Side-chain swaps in a minibinder for a WYL domain-containing protein

The binder covered a mostly helical surface of its target, a WYL domain-containing protein, where leucines and aromatic rings lay among polar and charged side chains. The starting design was a 67-residue minibinder that met this surface with helices 1, 2 and 4.

Target sequence: MPFATTRATLSRQWALLRQLPSRSPGITSAELVWRLRDVGFSVSKRTVERDLNELSLIFPLERNDKSIPFGWHWSAKAVGELRGNFDLQGYLRGETLRSAQDDGLQLQAWVSDQVARQLRDTPLSADMQLTALERGHRLRATVDDGWALRWWVLSQGDGVMVEQPDQLREEIAKTLSNAVALYQN

Starting binder sequence: DDLIDELLEERDPNLIALYLIMKIHSMRKEGMSKEEMKSVLNNYLKKAEKYGNEEGVELIESAIDQV

In silico complex, binder last:
């Protein structure tokens, strides 16, 4: 499907994004039809659902499928905001999360003994701490939250398991699950 | 392309930002190279300058940094 080609479509999609709450349980597509009609957009439920599906590929939207009908909302982790006051211009600039935090990511992970030996020779950060466990070590370090961190974690295979933060743990787990799926046809 | 001219002339920064985000996504989905995407966005930058849309310039420069 081609990218939106009319101002009317763009305006509708922006109005829809503004209606989404920042947390679960979210708002249903049926409720969104009503809200869009209140602001001047006469659209079907199918159109709203299509917009939500398309926008979810671009923006960090989540569908709460633990109840019926499904609610849609912004992912609080992706935007760092709790109220449906999403700053579209800030999102484009990549400034939303950085304005609140400037001290890096607080990593906690389990590492194998082999990885721990490598880390003692080449620490991740000046504040890195390794604590021996019955098996392996617990790693704590303040690191830059970027591509290099993710690459390092993934490159260690089963020698590193991210415990905190939960968002990074889930991101790594999703990547590994997707990678396994590619090998399974 | 005609839509970006309309948005820059009307000076609605939220719609400009939304358009740029969606355009970047579309270009990536089509498999455009980094240089090809920057070429498109630089054309938009020249349009924003022609319209005197300073906020549009800033938004488009941010979009160029994202690709």
């Amino acid at each position: 499907m081609p990218f939106a080609t009319t101002r009317a479509t763009l305006s509708r999609q922006w109005a829809l994004l503004r209606q989404l709450p920042s947390r679960s349980p979210g708002i249903t597509s049926a409720e969104l039809v009503w809200r869009l009609r209140d602001v001047g957009f006469s659209v079907s439920k199918r159109t709203v659902e299509r917009d939500l599906n398309e926008l979810s590929l671009i923006f960090p939207l989540e569908r709460n499928d633990k109840s019926i009908p499904f609610g849609w909302h912004w992912s609080a982790k992706a935007v760092g905001e709790l109220r449906g006051n999403f700053d579209l211009q800030g999102y484009l600039r990549g400034e939303t999360l950085r304005s609140a935090q400037d001290d890096g990511l607080q990593l906690q992970a389990w590492v194998s003994d082999q990885v721990a030996r490598q880390l003692r020779d080449t620490p991740l950060s000046a504040d890195m701490q390794l604590t021996a466990l019955e098996r392996g070590h617990r790693l704590r370090a303040t690191v830059d939250d970027g591509w290099a961190l993710r690459w390092w974690v993934l490159s260690q295979g089963d020698g590193v398991m991210v415990e905190q933060p939960d968002q990074l743990r889930e991101e790594i787990a999703k990547t590994l699950s997707n990678a396994v799926a590619l090998y399974q046809n | 392309d005609d839509l970006i001219d309309e948005l820059l002339e009307e000076r609605d920064p939220n719609l400009i930002a939304l358009y740029l985000i969606m355009k970047i996504h579309s270009m990536r989905k089509e498999g455009m190279s980094k240089e090809e995407m920057k070429s498109v966005l630089n054309n938009y930058l020249k349009k924003a300058e022609k319209y005197g849309n300073e906020e549009g310039v800033e938004l488009i420069e941010s979009a160029i940094d994202q690709v």

All structures and binding effects here were predicted by a model, and experiments might show something different. Each step changed the baseline, meaning the best design up to that point.

1. L15Q/I21V changed two nonpolar residues on binder helix 2. L15 had rested against target L10 and W14, and I21 against target F59, L88, Y91 and L92. The variant was predicted to bind far worse and was dropped. It could not be placed reliably on the target. Adding polarity at one hydrophobic site while shortening a side chain at another probably spoiled the fit, though either swap could have been responsible.

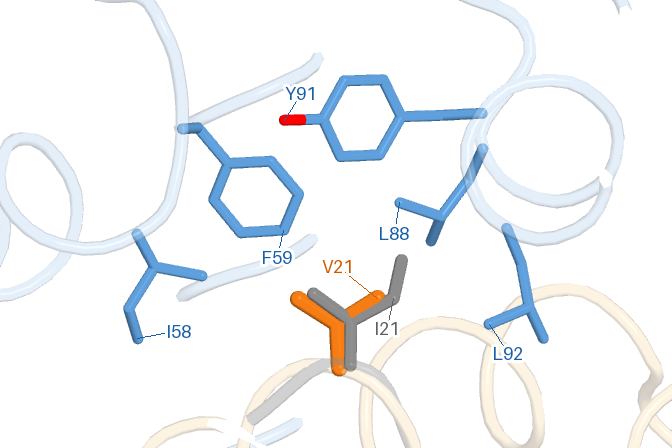
I21V is overlaid on the earlier pose near target I58, F59, L88, Y91 and L92, with the old side chain gray, the new one orange and target residues blue. In every panel, a dashed line is a polar contact in that particular model; the description keeps to bonds found in a majority of the models.

2. P13R/S62Q replaced a helix 2 proline that touched target Q89 and a helix 4 serine that touched target R93. Predicted binding was about the same, and the baseline stayed. In a shifted pose, binder R13 met target N85 and hydrogen-bonded to the backbone of F86, while binder Q62 only grazed the surface. Binder D12 gained a salt bridge to target R7, but some contacts with target L88 and Q89 were lost, so the changes may have cancelled.

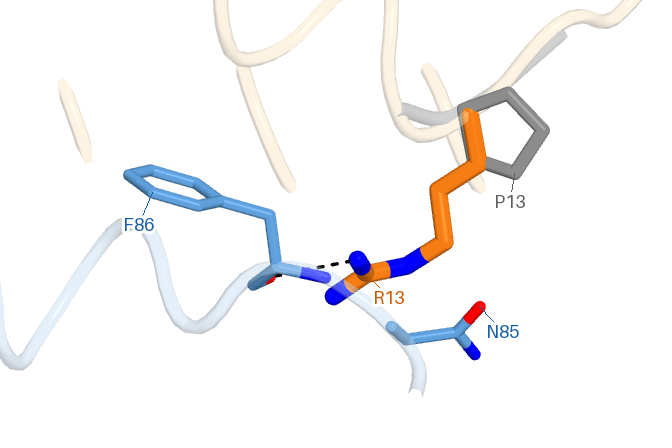
P13R is shown beside target N85 and F86, with the old binder overlaid on the new pose.

3. E10D/Q66R shortened a helix 1 acid that formed a salt bridge with target R7 and replaced a helix 4 glutamine that hydrogen-bonded to the backbone of target L92. The calculation favored the pair, which entered the baseline. Binder D10 kept the bridge, while binder R66 only brushed target G94, R98 and A100. Target R7 also gained a contact with binder L7 and a salt bridge with binder D12. Fuller enclosure of that arginine may explain the gain, but neither swap was tested alone.

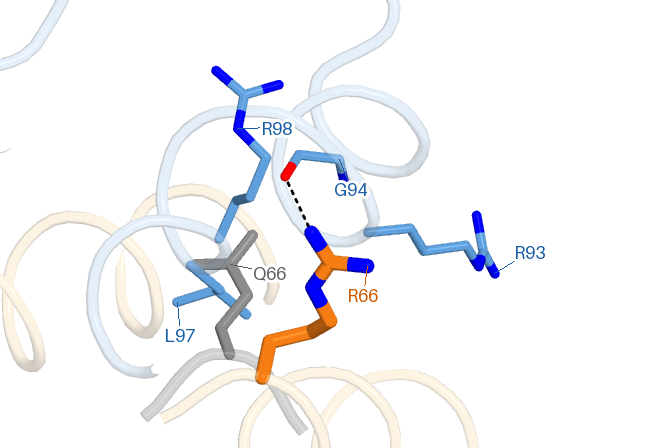
Q66R is shown in the new pose with target R93, G94, L97 and R98.

4. L15I/L18E altered two helix 2 leucines. Both had touched target L10 and W14, and binder L18 also reached target F59. Predicted binding was much weaker, and the swaps were discarded. No dependable pose emerged. Burying a carboxylate among nonpolar groups is costly, which made L18E the likelier cause, although isoleucine's different branching could also have mattered.

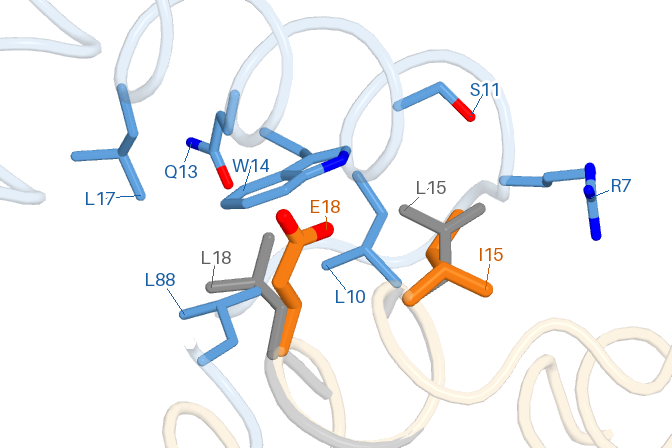
L15I/L18E is overlaid on the earlier pose near target residues including L10, Q13, W14, L17 and L88.

5. N14D put an acid near the start of binder helix 2, where asparagine had leaned on target W14. The calculation showed no clear preference, so the baseline kept asparagine. Aspartate held the same contact and hydrogen-bonded to target Q89. The two side chains are nearly alike in shape, and the site apparently tolerated the charge.

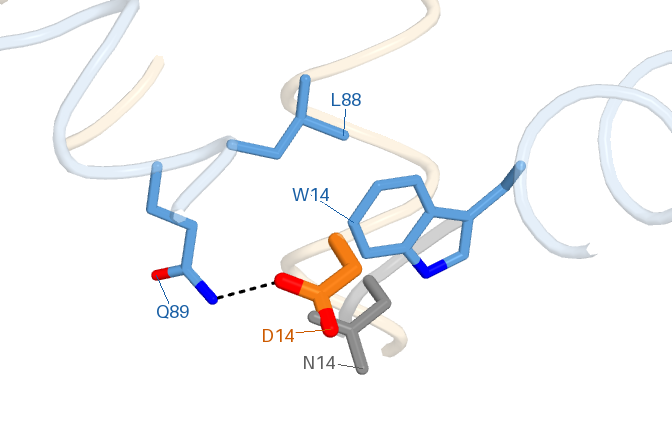
N14D is shown with target W14, L88 and Q89.

6. L7R replaced a binder helix 1 leucine that lay against target R7 and L10. This single swap was predicted to diminish binding sharply and was not kept. The model found no trustworthy placement. The new arginine probably removed useful nonpolar contact while bringing a positive charge up against the target's own arginine.

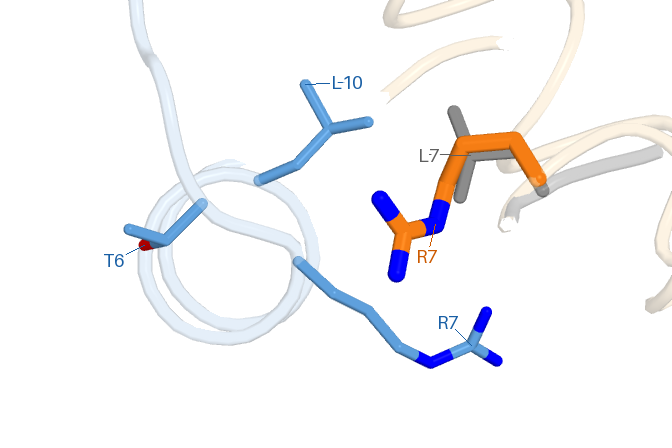
Binder swap L7R is overlaid on the earlier pose beside target T6, R7 and L10.

7. P13N/K29W changed opposite ends of binder helix 2, where P13 had touched target Q89 and K29 had scarcely reached target M1. The variant was predicted to bind better and became the baseline. Binder W29 lay against target M1, P2, S125 and A126, whereas binder N13 only skimmed target Q89. Binder E6 gained a salt bridge to target R7, while binder E58 lost one to target R93. The broad tryptophan ring plausibly added useful surface, but its effect was not separated from that of removing the proline.

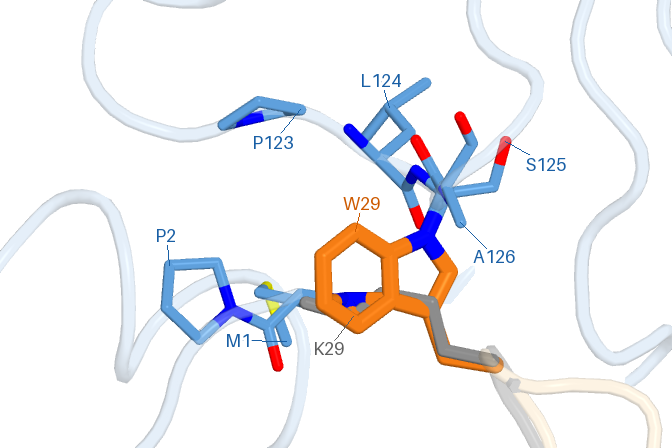
K29W is shown in the new pose with target M1, P2 and P123 through A126.

8. M22K put a charge in the middle of binder helix 2, where methionine had contacted target F3 and I58. The swap was predicted to boost binding and was carried forward. Lysine kept both contacts and added a hydrogen bond to target Q13 and a salt bridge to target E54. Its hydrocarbon stem seemingly did methionine's job while its amino group found polar partners. A charge can suit the edge of a hydrophobic patch when such partners are within reach.

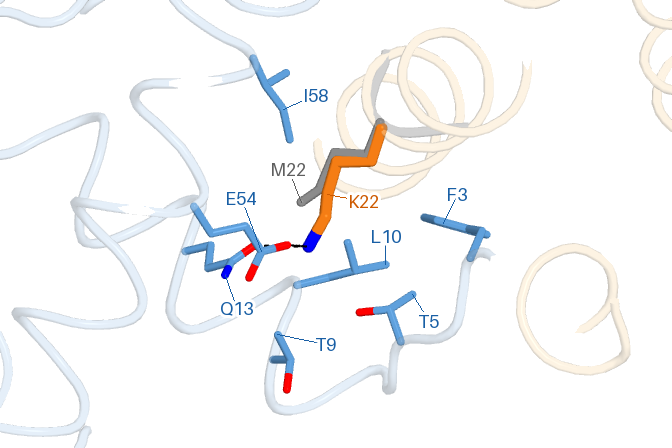
M22K is shown in the new pose among target residues including F3, Q13, E54 and I58.

9. E9K/S62A reversed a charge on binder helix 1 that had no lasting target contact and trimmed a helix 4 serine that touched target L92 and R93. Predicted binding hardly moved, and neither swap was kept. Binder K9 found no steady partner, and binder A62 still touched target R93. The serine hydroxyl therefore seemed dispensable.

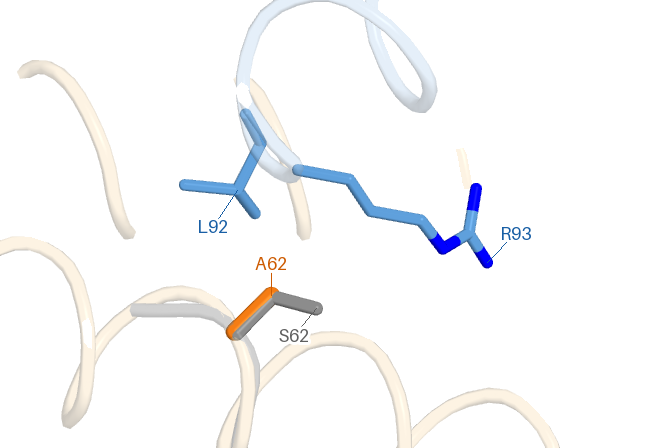
S62A is shown in the new pose beside target L92 and R93.

10. N14E/S62A combined the same serine swap, beside target L92 and R93, with a change to binder N14, which now touched target W14 and hydrogen-bonded to Q89. The variant was predicted to bind about as well as the baseline, which stood. Glutamate preserved both interactions, and alanine again met target R93. Position 14 appeared to accept either an amide or an acid as its hydrogen-bonding group.

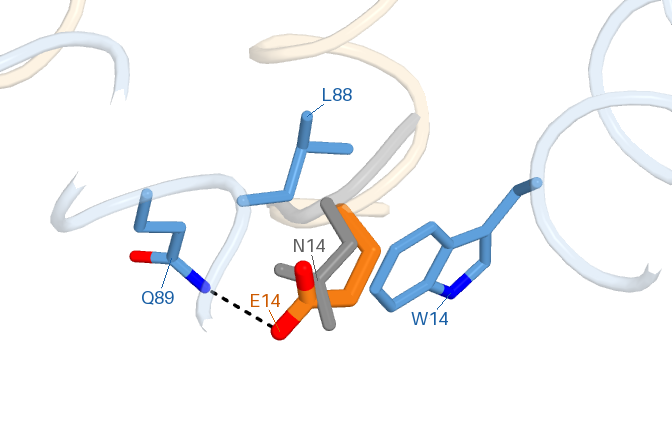
N14E is shown with target W14, L88 and Q89.

11. E9K was tried alone, at the helix 1 position where glutamate had no persistent target partner. The calculation was essentially indifferent, and the swap was left out. Lysine also stayed clear of the target, which probably explained the result. The salt bridge between binder E6 and target R7 disappeared without evident cost.

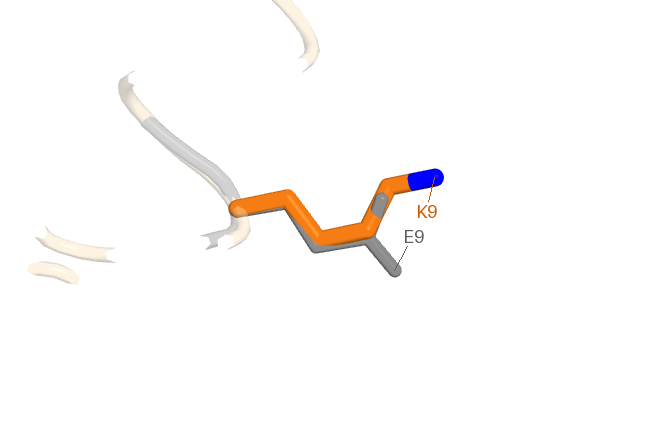
E9K is shown in the new pose, with no target residue near enough to draw.

12. L18Y/K34Y introduced two tyrosines. Binder L18 had nestled among target L10, Q13, W14 and F59, while binder K34, on helix 3, had no regular contact. The calculation strongly disfavored the pair, and it was dropped. Binder Y18 reached target L55 and L88 and hydrogen-bonded to target Q13, but no longer touched W14. Binder K22 lost its own bond to Q13. The larger, more polar ring may have fitted poorly and competed with the lysine, although an effect of K34Y could not be excluded.

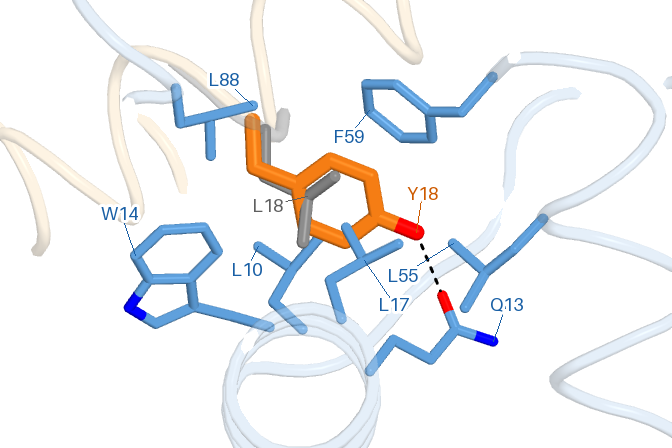
L18Y is shown among target L10, Q13, W14, L17, L55, F59 and L88.

13. S39A removed a hydroxyl from binder helix 3, at a site without sustained target contact. Predicted binding was effectively unchanged, so serine stayed. Alanine made no steady contact either, as expected of a small change away from the interface.

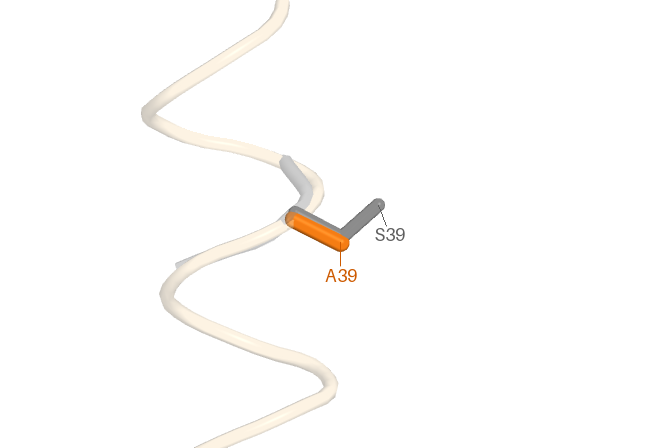
S39A is shown with no target residue close enough to draw.

14. K22E/K34R changed two binder lysines. K22 had touched target F3 and I58 and bonded with target Q13 and E54, while K34 lay outside the interface. The variant was predicted to bind much worse and was discarded. It had no reliable pose to inspect. Glutamate facing target E54 would turn attraction into repulsion, a likelier cause than the conservative K34R. That reading also fitted the earlier preference for lysine over neutral methionine.

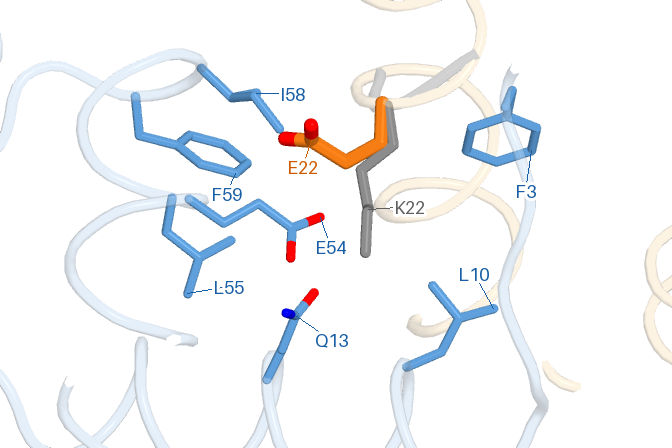
K22E is overlaid on the earlier pose near target residues including F3, Q13, E54 and I58.

15. K23R/D65E made two charge-preserving swaps. Binder K23, on helix 2, had leaned on target F3, and binder D65, on helix 4, had no consistent partner. Predicted binding stayed level, and the baseline was retained. Arginine kept the F3 contact, glutamate remained unengaged, and binder W29 regained a contact with target M1 lost in step 8. Either long basic side chain could apparently cover the aromatic ring.

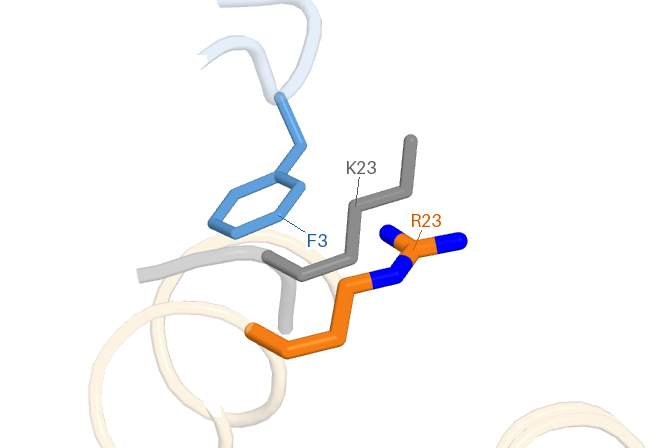
K23R is shown beside target F3.

The best design overall came from step 8 and carried E10D/P13N/M22K/K29W/Q66R. It was predicted to bind far better than the start, with a confidently modelled interface. In that final model, binder R66 hydrogen-bonded to the backbone of target Y91, while binder W29 was not among the steady contacts, leaving its role uncertain.

Final binder sequence: DDLIDELLEDRDNNLIALYLIKKIHSMRWEGMSKEEMKSVLNNYLKKAEKYGNEEGVELIESAIDRV

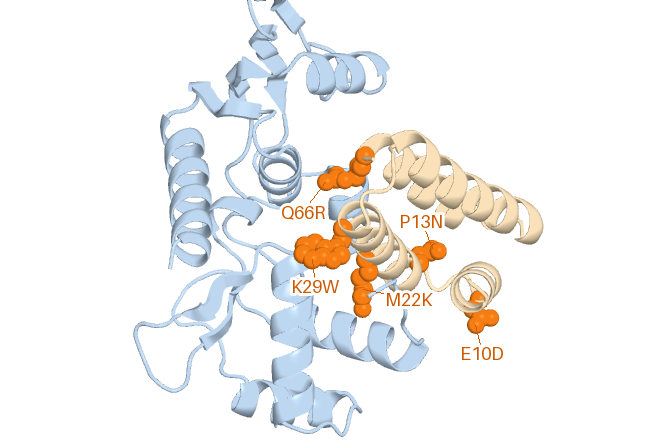
The final complex is shown with the target pale blue, the binder pale orange and the side chains that differ from the start as orange spheres.

The predictions favored a binder whose helix 2 laid a nonpolar face, built on L15, A17, L18, L20 and I21, over target L10, W14, F59, L88 and L92. Beside that face, position 22 did best with lysine, whose stem covered target F3 and I58 while its tip reached target Q13 and E54. On helix 1, the favored arrangement surrounded target R7 with binder leucines 3 and 7 and acids at 6, 10 and 12. Binder D10, N13, W29 and R66 were favored only as members of pairs, and positions 9, 14, 23, 39, 62 and 65 tolerated the swaps tried.

The calculation argued most directly against arginine at binder position 7. Paired swaps also suggested avoiding an acid at 22, a charged or bulky polar residue at 18, and a polar residue at 15 together with a smaller one at 21.